# Reading a Charged Helical Surface: Antibody Substitutions against FliT

How does an antibody hold a surface crowded with both positive and negative charge? The target is the flagellar protein FliT from Ectothiorhodospiraceae, a member of a family known as chaperones of flagellar export. Its site is mostly helical. Arginines (target Arg21, Arg22, Arg28, Arg66, Arg69, with Arg31 in a loop) lie among glutamates (target Glu11, Glu15, Glu25), and small greasy patches sit between them, notably at target Leu10, Ile14, Leu26 and Ala62. A binder has to match each charge with its opposite and still find somewhere to bury nonpolar side chains.

The target sequence: MPLPRDEAMLEAAIELEHLARRRLELARSERWDELVASETRRGELARAIDPSSVHAPDLQQALVTRLRRITDMDDQLRPLLEGRLEELGRTLLDARKGAAGNRAYQRFRGD

The starting antibody, heavy and light variable domains: VH: EVQLQESGPGLVKPSQSLSLTCTVTGYSITSDDDWNWLRQLPGNKLEWMGYISFSGYTEYNPSLKRRISITRDTSKNQFFLQLNSVTTEDTATYYCARDDEQHYISMAYWGQGTSVTVSS VL: DIQMTQTTSSLSASLGDRVTISCRASQDIINDLNWYQQKPDGTVKLLIYYSSRLHSGVPSRFSGSGSGTDYSLTISNLDQDDIATYFCQQSQSEPYTFGGGTKLEIK

In silico complex, binder last:
């Protein structure tokens, strides 16, 4: 018999699965601001799901199945995020080189 | 209210390509959702054909993957079906459909359908 | 692919009756199941999502139940407007697949 908290956990898992799919799509289309905006909600949903606390076996299995699909999508997202971070790192380095040419003096003095 | 309307030729000759348009009003096809094509073959056989997502990513039914292309024109808020090398077995009613983002439901809203006959 | 089976292709019932339409999946679909109504003019309308949730605007005399591989749609207090073909459809995995439909007639 599902408890009210178990139903809320299932709802959170359904939403997290949809959000994981949406986040992957946002990364593939380079809609990074929207992806960043989704992080607070993703964190809230992820914290609401604990299959080991569920006593009903059918519900526990459904949660585990959904979490596996979410993990698969997050695994696909990871290299896209890493690629974006590398790109930003290069952009910041290039901007620092331009600015550093004028301020290298101050950096070595410990400002 | 979101509305979907299929349009295109009702008669196509074998070996040619079938081209259909779904015109969407009341919601931007780039905002969210998958934008699906389906068909109903004789004998009440409903078949999901594929979708183009809000980001432009496509997925196709493996049974059609060599012949199908789904594209879009975001400035007109339309998405398109192209099915190549048709035969009489492609005679069907074709539907476009979209998800319900509020409840995370696939294919929640369907167009009215358009009949396509493949015949010499 | 996940095969969806509706073994009853046609049903005949009287106004006010209660009918149940069955749907079976070839593997566990974890309640990722929709029910659709297709009217004789071809219009398709979502009735039930996630096996048991009533879509907006659908009369409460429609209900869904089931889990695992076995699902059903129940229509209570049958009305003339319920003459249609009813389809189940799974959204657990692509390709999304439909049952063969159950045609409901009112005698």
């Amino acid at each position: 018999m599902p408890l009210p908290r178990d139903e809320a956990m299932l709802e959170a898992a359904i939403e997290l699965e949809h959000l994981a799919r949406r986040r992957l799509e946002l990364a593939r289309s380079e809609r990074w601001d929207e992806l960043v905006a989704s992080e607070t909600r993703r964190g809230e949903l992820a914290r609401a799901i604990d299959p080991s606390s569920v006593h009903a076996p059918d519900l526990q299995q459904a949660l585990v199945t959904r979490l596996r699909r979410i993990t698969d999508m997050d695994d696909q997202l990871r290299p896209l995020l890493e690629g974006r971070l590398e790109e930003l790192g290069r952009t910041l380095l290039d901007a620092r080189k331009g600015a550093a040419g004028n301020r290298a003096y101050q950096r070595f003095r410990g400002d | 209210e979101v509305q979907l309307q299929e349009s295109g030729p009702g008669l196509v000759k074998p070996s040619q390509s079938l081209s259909l348009t779904c015109t969407v009003t009341g919601y931007s096809i780039t905002s969210d959702d998958d934008w699906n094509w389906l068909r109903q073959l004789p004998g009440n056989k409903l078949e999901w054909m594929g979708y183009i997502s809000f980001s432009g990513y496509t997925e196709y039914n493996p049974s059609l993957k060599r012949r199908i292309s789904i594209t879009r024109d975001t400035s007109k808020n339309q998405f398109f079906l192209q099915l190549n090398s048709v035969t009489t077995e492609d005679t069907a009613t074709y539907y476009c459909a979209r998800d319900d983002e509020q409840h995370y439901i696939s294919m929640a809203y369907w167009g009215q359908g358009t009949s396509v006959t493949v015949s010499s | 692919d996940i095969q969806m089976t509706q073994t009853t292709s046609s049903l005949s019932a009287s106004l006010g009756d209660r009918v149940t339409i069955s749907c079976r999946a070839s593997q566990d679909i974890i309640n990722d199941l929709n029910w659709y109504q297709q009217k004789p003019d071809g219009t398709v309308k979502l009735l039930i999502y996630y096996s048991s949730r009533l879509h907006s605007g659908v009369p409460s005399r429609f209900s869904g139940s089931g889990s695992g591989t076995d699902y059903s749609l129940t229509i209570s207090n049958l009305d003339q407007d319920d003459i249609a073909t009813y389809f189940c459809q799974q959204s657990q995995s692509e390709p999304y697949t439909f049952g063969g439909g159950t045609k409901l007639e009112i005698k």

Residues are numbered sequentially along each chain, not by an antibody numbering scheme. Structures and binding outcomes alike are computed from predicted interfaces; none of them has been measured.

In the starting model, heavy Asp32 and Asp34 form salt bridges with target Arg22 and Arg21, while heavy Ser53 and Ser55 hydrogen-bond to target Glu25. Heavy Phe54 lies against target Arg22, Glu25, Leu26 and Arg31. Heavy Tyr104 packs against target Ile14, Glu15 and His18. On the light chain, Asp32 pairs with target Arg66 and Arg69, Arg53 pairs with target Glu11, and Ile30 and Tyr50 supply nonpolar contact.

Each trial below compares a variant with the parent, meaning the best design so far. Try to answer each question before reading on.

## 1. Light Asp32Leu with light Gln92Asp

What is the expected effect on binding of light Asp32Leu, in CDR-L1, made together with light Gln92Asp, in CDR-L3?

Result: The pair is expected to enhance binding, and it becomes the new parent.

In the old model, light Asp32 bridges to target Arg66 and Arg69, while light Gln92 only grazes target Arg69. In the new one, Leu32 packs against target Ile14, and Asp92 forms a salt bridge with target Arg66 plus a backbone hydrogen bond to target Arg69. The acid seems to have moved to a neighbouring loop, freeing position 32 for a nonpolar contact; that is an inference, and the two effects cannot be separated. The pose also shifts: heavy His103 now packs on target Glu15 and His18, and heavy Tyr104 hydrogen-bonds to target Glu11.

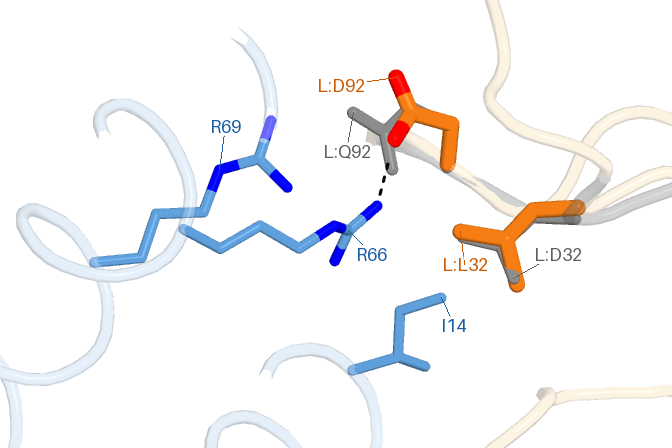
Close-up of light Asp32Leu and Gln92Asp with target Ile14, Arg66 and Arg69, the old binder laid onto the new pose; the old side chains are gray, the new ones orange and the target's residues blue. Each close-up shows one of several predicted models, with close polar atoms joined by dashes; the description keeps to bonds found in a majority of the models.

## 2. Heavy Glu101Pro with light Asp92Gly

How is the thermodynamic favourability of binding affected by heavy Glu101Pro, in CDR-H3, combined with light Asp92Gly, in CDR-L3?

Result: It is predicted to go down, and steeply. The parent stays.

Heavy Glu101 has no lasting contact with the target in the parent. Light Asp92 has two partners, target Arg66 and Arg69, and glycine has no side chain with which to keep the salt bridge to Arg66. That loss may contribute, but the proline arrives at the same time, and the model finds no placement reliable enough to show what replaces the old contacts.

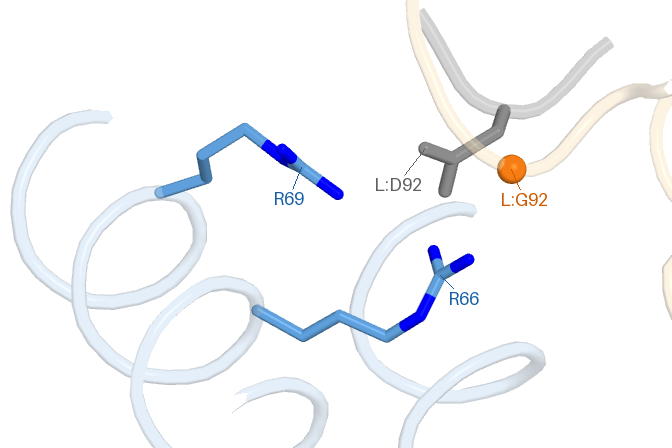
Close-up of light Asp92Gly with target Arg66 and Arg69.

## 3. Light Tyr50Asp with light Arg53His

Is the variant carrying light Tyr50Asp and light Arg53His, both in CDR-L2, expected to keep, gain or lose binding to the target?

Result: It is likely to lose binding, by a large margin. The parent is unchanged.

In the parent, light Tyr50 packs against target Glu11 and Ile14, and light Arg53 forms a salt bridge with target Glu11. The double substitution puts an acid beside that glutamate and removes a full positive charge, so an unfavourable charge balance is a reasonable inference. The prediction gives no dependable pose, and nothing here shows which of the two changes matters more.

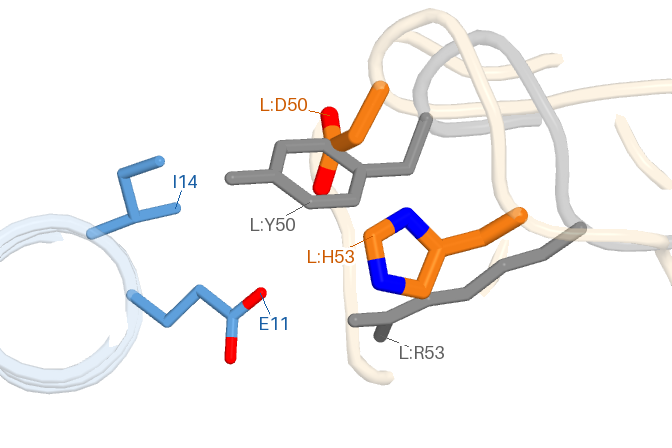
Close-up of light Tyr50Asp and Arg53His with target Glu11 and Ile14.

## 4. Heavy Phe54Asn

What does heavy Phe54Asn, in CDR-H2, do to the binder's affinity for the target?

Result: It is predicted to lower it greatly. The parent stands.

Heavy Phe54 packs against target Glu25, Leu26 and Arg31. Asparagine is smaller and polar, so it probably cannot supply the same nonpolar surface. This is a single substitution, so the predicted loss belongs to it alone, although the variant's own contacts cannot be read with any confidence.

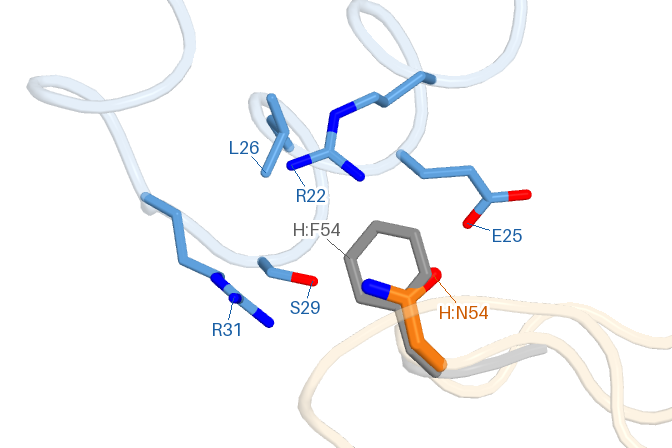
Close-up of heavy Phe54Asn with target Arg22, Glu25, Leu26, Ser29 and Arg31, the variant laid onto the earlier design's pose.

## 5. Light Leu32Phe

What is the expected effect of light Leu32Phe, in CDR-L1, on binding?

Result: It is expected to diminish binding severely. Leucine stays in the parent.

Light Leu32 packs on target Ile14. Phenylalanine is also nonpolar, so greasiness alone does not decide the matter. The likelier problem is size: the larger ring may not fit where leucine does. That remains an inference, because the interface is not predicted clearly enough to show a clash.

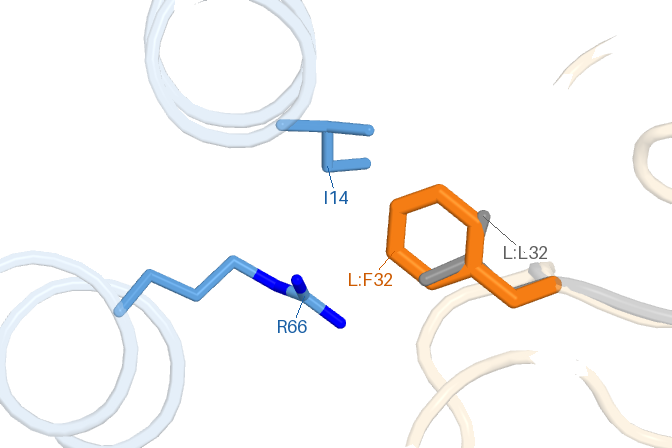
Close-up of light Leu32Phe with target Ile14 and Arg66, the variant laid onto the earlier design's pose.

## 6. Heavy Glu101Asp

How is the thermodynamic favourability of binding affected by heavy Glu101Asp, in CDR-H3?

Result: It is predicted to be essentially unaffected. The substitution is not carried forward.

Neither the glutamate nor the aspartate makes a lasting contact with the target, and both carry the same negative charge, which fits the flat outcome. One hydrogen bond elsewhere, from light Ser93 to target Arg69, disappears without a predicted penalty. The trial shows that a shorter acid is tolerated here; it does not reveal what proline alone would do.

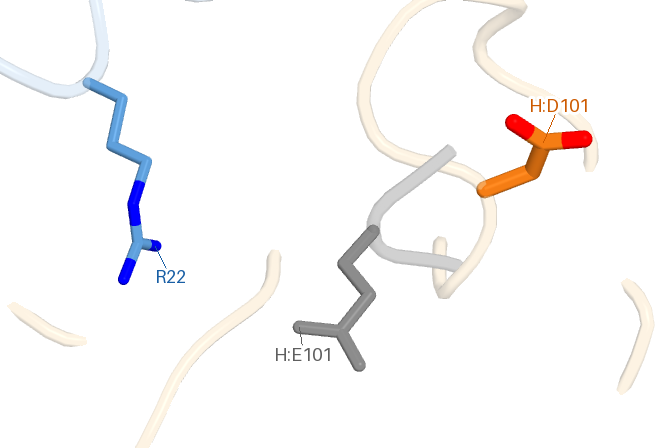
Close-up of heavy Glu101Asp with target Arg22.

## 7. Heavy Tyr57Glu with heavy Gln102Asn

Is the variant with heavy Tyr57Glu, in CDR-H2, and heavy Gln102Asn, in CDR-H3, expected to keep, gain or lose binding?

Result: It is likely to gain binding, and it becomes the new parent.

Heavy Tyr57 packs on target Glu25. Its replacement, Glu57, instead packs on target Arg28 and forms a salt bridge with it. Heavy Gln102 merely brushes target His18, and Asn102 has no lasting contact. The new pairing of opposite charges is a plausible source of the gain, but the substitutions are not tested apart. Heavy Tyr51 also begins to pack on target Arg21, while the light Ser93 hydrogen bond to target Arg69 is lost.

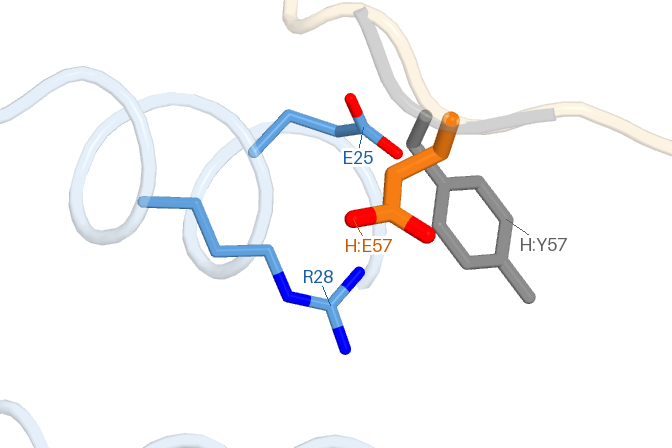
Close-up of heavy Tyr57Glu with target Glu25 and Arg28.

## 8. Heavy Ser55His with light Asp92Gln

What do heavy Ser55His, in CDR-H2, and light Asp92Gln, in CDR-L3, together do to the binder's affinity for the target?

Result: They are predicted to lower it sharply. The parent remains.

Heavy Ser55 both packs on and hydrogen-bonds to target Glu25, and light Asp92 holds a salt bridge with target Arg66. Histidine is much bulkier than serine, and glutamine lacks the negative charge of aspartate. Either difference could hurt, but the pair does not say which one does, and the new arrangement is left unresolved.

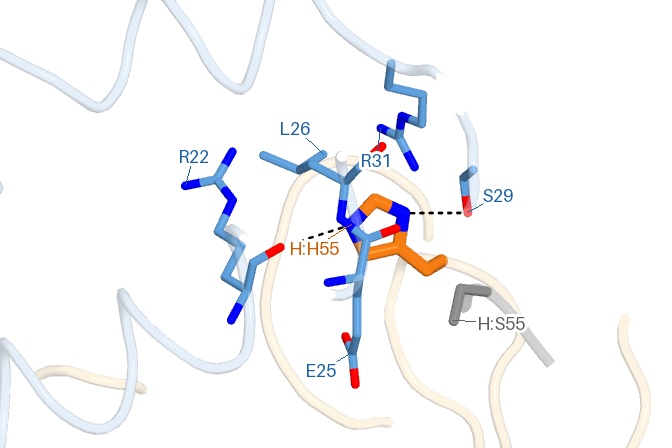
Close-up of heavy Ser55His with target Arg22, Glu25, Leu26, Ser29 and Arg31.

## 9. Light His55Gln

What is the expected effect of light His55Gln, in CDR-L2, on binding?

Result: It is expected to have next to no effect. The parent is kept.

Neither histidine nor glutamine touches the target steadily at this position. With no contact to lose and none gained, a neutral prediction is unsurprising.

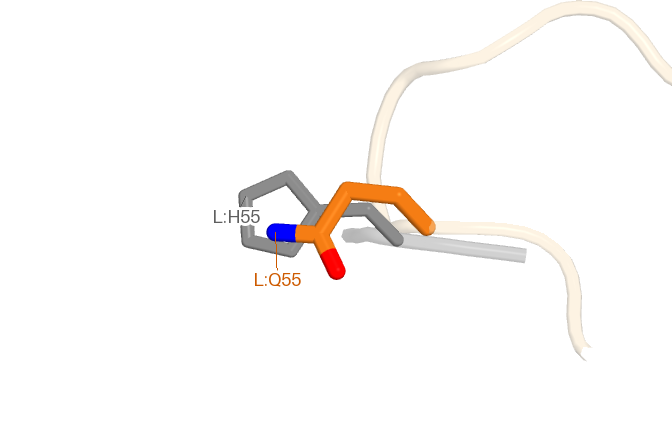
Close-up of light His55Gln, with no target residue close enough to be drawn.

## 10. Heavy Thr30Val

How is the thermodynamic favourability of binding affected by heavy Thr30Val, in CDR-H1?

Result: It is predicted to stay about where it was. The parent keeps threonine.

The contact at this position is a hydrogen bond from the binder's backbone to target Arg31, and it is present with either residue. Because the side chain is not what makes the bond, exchanging a polar one for a nonpolar one of similar size apparently costs little.

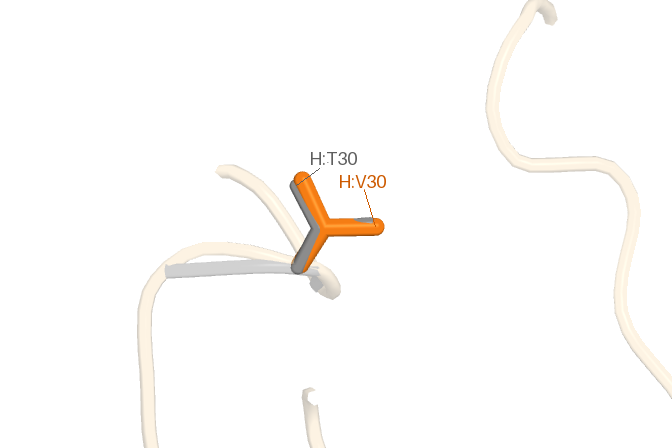
Close-up of heavy Thr30Val, with no target residue close enough to be drawn.

## 11. Heavy Ser31Gly

Is the heavy Ser31Gly variant, changed in CDR-H1, expected to keep, gain or lose binding to the target?

Result: It is likely to keep it, at about the parent's level. The parent does not change.

Here too the backbone does the work: position 31 hydrogen-bonds to target Arg31 through its main chain both before and after. Removing the small serine side chain leaves that contact in place, which probably explains the level result.

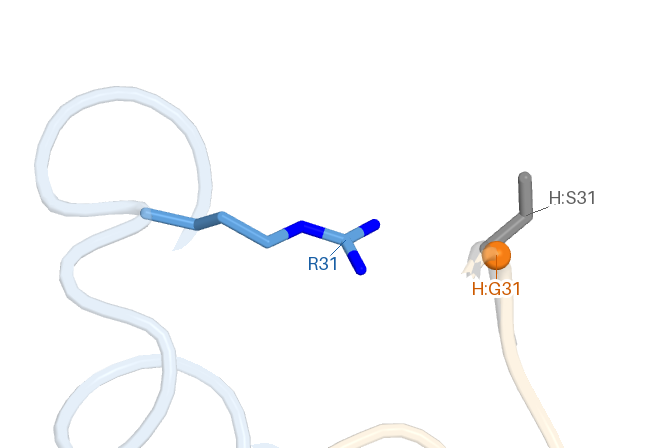
Close-up of heavy Ser31Gly with target Arg31.

## 12. Heavy Phe54Tyr with light Ile30Met

What do heavy Phe54Tyr, in CDR-H2, and light Ile30Met, in CDR-L1, do to the binder's affinity?

Result: They are predicted to lower it by a wide margin. The parent holds its place.

Heavy Phe54 packs on target Arg22, Glu25, Leu26 and Arg31; light Ile30 packs on target Leu10, Ile14 and Arg66. Tyrosine keeps the aromatic ring but adds a polar hydroxyl, and methionine stays nonpolar but is longer and more flexible. Both look like modest changes, yet the pair is predicted to fail. With no trustworthy pose, the contacts do not explain why, or which substitution is responsible.

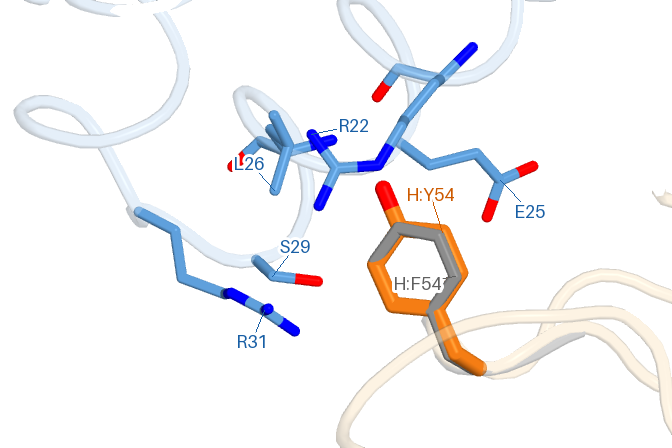
Close-up of heavy Phe54Tyr with target Arg22, Glu25, Leu26, Ser29 and Arg31, the variant laid onto the earlier design's pose.

## 13. Heavy Glu57Lys with light Asp92Thr

What is the expected effect on binding of heavy Glu57Lys, in CDR-H2, with light Asp92Thr, in CDR-L3?

Result: The pair is expected to diminish binding heavily. The parent retains both acids.

In the parent, Glu57 pairs with target Arg28 and Asp92 with target Arg66. Lysine carries the same charge as arginine, so it cannot take over the first pairing, and threonine is uncharged. The binder is modelled in a different pose, where Lys57 packs on and bridges to target Asp72 while Thr92 packs on target Asp58. The likely reading is that losing two acids facing arginines undermines the original placement, though their shares cannot be divided.

## 14. Heavy Ser55Tyr

How is the thermodynamic favourability of binding affected by heavy Ser55Tyr, in CDR-H2?

Result: It is predicted to go down a long way. Serine stays.

Heavy Ser55 sits against target Glu25 and hydrogen-bonds to it. Tyrosine also has a hydroxyl, so the ability to hydrogen-bond is not enough by itself. Its much greater bulk is the probable obstacle, although the model cannot place the variant well enough to confirm this. Since nothing else changes, the predicted loss can be assigned to this substitution.

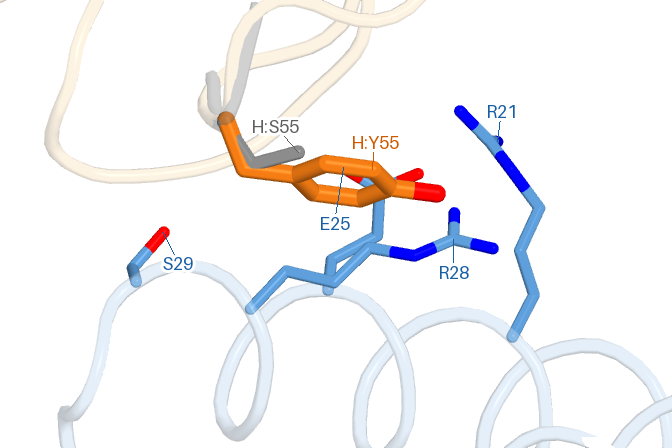
Close-up of heavy Ser55Tyr with target Arg21, Glu25, Arg28 and Ser29, the variant laid onto the earlier design's pose.

## 15. Heavy Ser31Tyr with heavy Phe54His

Is the variant with heavy Ser31Tyr, in CDR-H1, and heavy Phe54His, in CDR-H2, expected to keep, gain or lose binding?

Result: It is likely to lose binding, and the predicted drop is large. The parent is retained.

Position 31 offers its backbone to target Arg31, while Phe54 covers target Arg22, Glu25, Leu26 and Arg31. Histidine is aromatic but smaller and more polar than phenylalanine, so weaker nonpolar packing is one possible cause. The bulky Tyr31 is another. The two are not separated, and no settled interface emerges to help.

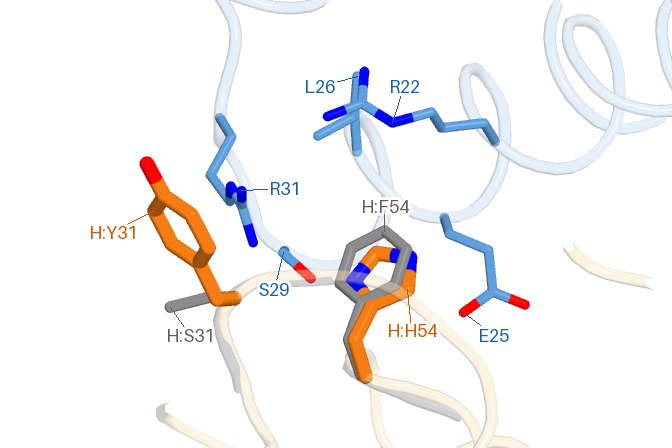
Close-up of heavy Ser31Tyr and Phe54His with target Arg22, Glu25, Leu26, Ser29 and Arg31, the variant laid onto the earlier design's pose.

## 16. Heavy Ser31Asp

What does heavy Ser31Asp, in CDR-H1, do to the binder's affinity for the target?

Result: Nothing meaningful is predicted; affinity holds roughly steady. The parent keeps serine.

One might hope that an acid near target Arg31 would add a salt bridge, but none appears in the model. The same backbone hydrogen bond persists, which suits the unchanged prediction.

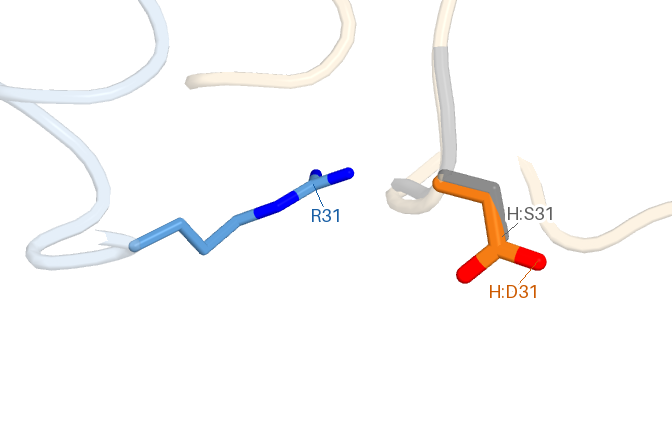
Close-up of heavy Ser31Asp with target Arg31.

## 17. Heavy Phe54Leu with light Asp92Gly

What is the expected effect on binding of heavy Phe54Leu, in CDR-H2, together with light Asp92Gly, in CDR-L3?

Result: The pair is expected to diminish binding strongly. The parent is not replaced.

This time the contacts can be followed. Leu54 packs only on target Glu25, where Phe54 also reaches target Arg22, Leu26 and Arg31. Gly92 just skims target Arg69, and the salt bridge with target Arg66 is gone. Heavy Tyr104 loses its hydrogen bond to target Glu11, while light Ile30 gains contact with target Ala62. Less nonpolar coverage and a missing charge pair both fit the decline, in unknown proportion.

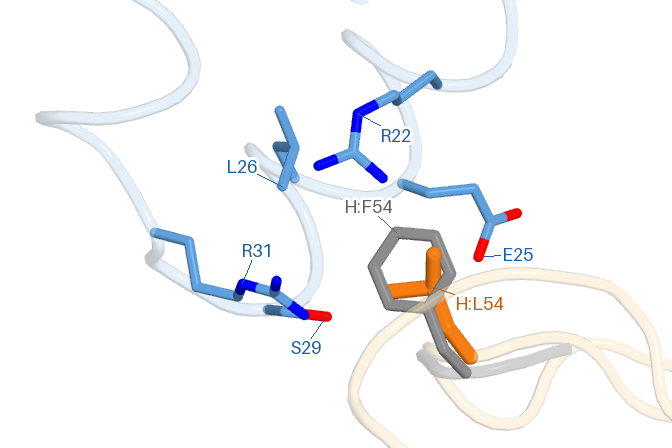
Close-up of heavy Phe54Leu with target Arg22, Glu25, Leu26, Ser29 and Arg31.

## 18. Heavy His103Pro

How is the thermodynamic favourability of binding affected by heavy His103Pro, in CDR-H3?

Result: It is predicted to go up, and the variant becomes the parent.

Heavy His103 packs on target His18; Pro103 packs on both target Glu15 and His18. Next door, the side chain of heavy Tyr104 exchanges its earlier hydrogen bond with target Glu11 for one to that residue's backbone and another to target Glu15. Heavy Ser55 adds a backbone hydrogen bond to target Glu25. A compact, nonpolar proline may suit this spot better than histidine, an inference that rests on a single substitution.

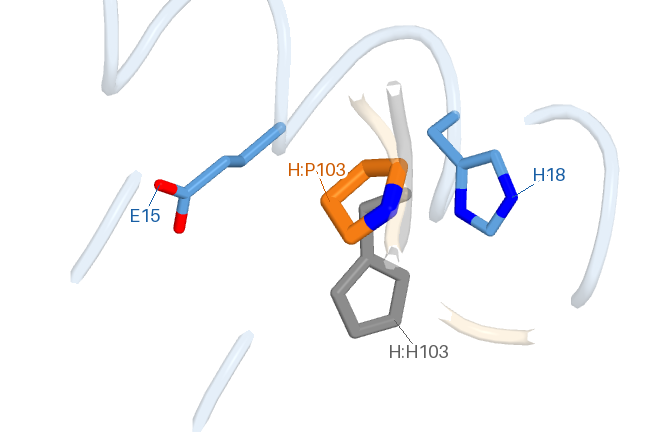
Close-up of heavy His103Pro with target Glu15 and His18.

## The design that results

The last variant is the best overall, and it is predicted to bind far better than the starting antibody. It carries light Asp32Leu and Gln92Asp, and heavy Tyr57Glu, Gln102Asn and His103Pro.

The final sequence, heavy and light variable domains: VH: EVQLQESGPGLVKPSQSLSLTCTVTGYSITSDDDWNWLRQLPGNKLEWMGYISFSGETEYNPSLKRRISITRDTSKNQFFLQLNSVTTEDTATYYCARDDENPYISMAYWGQGTSVTVSS VL: DIQMTQTTSSLSASLGDRVTISCRASQDIINLLNWYQQKPDGTVKLLIYYSSRLHSGVPSRFSGSGSGTDYSLTISNLDQDDIATYFCQQSDSEPYTFGGGTKLEIK

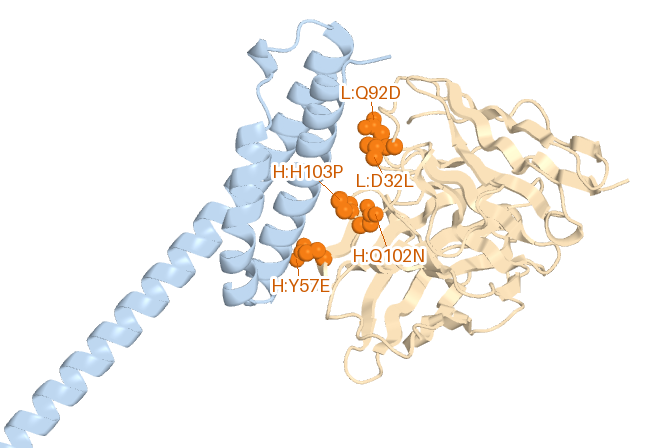
The whole final complex, with the target pale blue, the binder pale orange, and the side chains that differ from the start shown as orange spheres.

## What this target wants from a binder

The predictions favor acids placed opposite the target's arginines. Heavy Asp32 and Asp34 face target Arg22 and Arg21 throughout and are never varied, so their importance is presumed, not tested. Light Asp92 faces target Arg66; every variant that removes it is predicted to do much worse, but always alongside a second substitution. Heavy Glu57, near target Arg28, arrives with a gain, and lysine there appears only in a losing pair. Position still matters: an acid at heavy 31 brings no predicted benefit.

They also favor nonpolar side chains of the right size. Heavy 54 wants phenylalanine: asparagine fails alone, while tyrosine, histidine and leucine fail in pairs. Light 32 favors leucine over the larger phenylalanine, and heavy 103 favors proline over histidine. Light Ile30 and Tyr50 make similar contacts, though neither is tested alone.

Beside target Glu25, heavy 55 should stay small: tyrosine is predicted to be very costly alone, and histidine fares no better in company. Light Arg53 is best kept opposite target Glu11, with the caution that it changes only together with Tyr50.

Some positions leave room. Heavy 30 and 31 contact target Arg31 through their backbones and accept several small side chains, heavy 101 accepts either acid, and light 55 accepts glutamine. What the predictions advise against is bulk at heavy 55 or light 32, a small polar residue at heavy 54, and, more tentatively, giving up the acids that face target Arg28 and Arg66.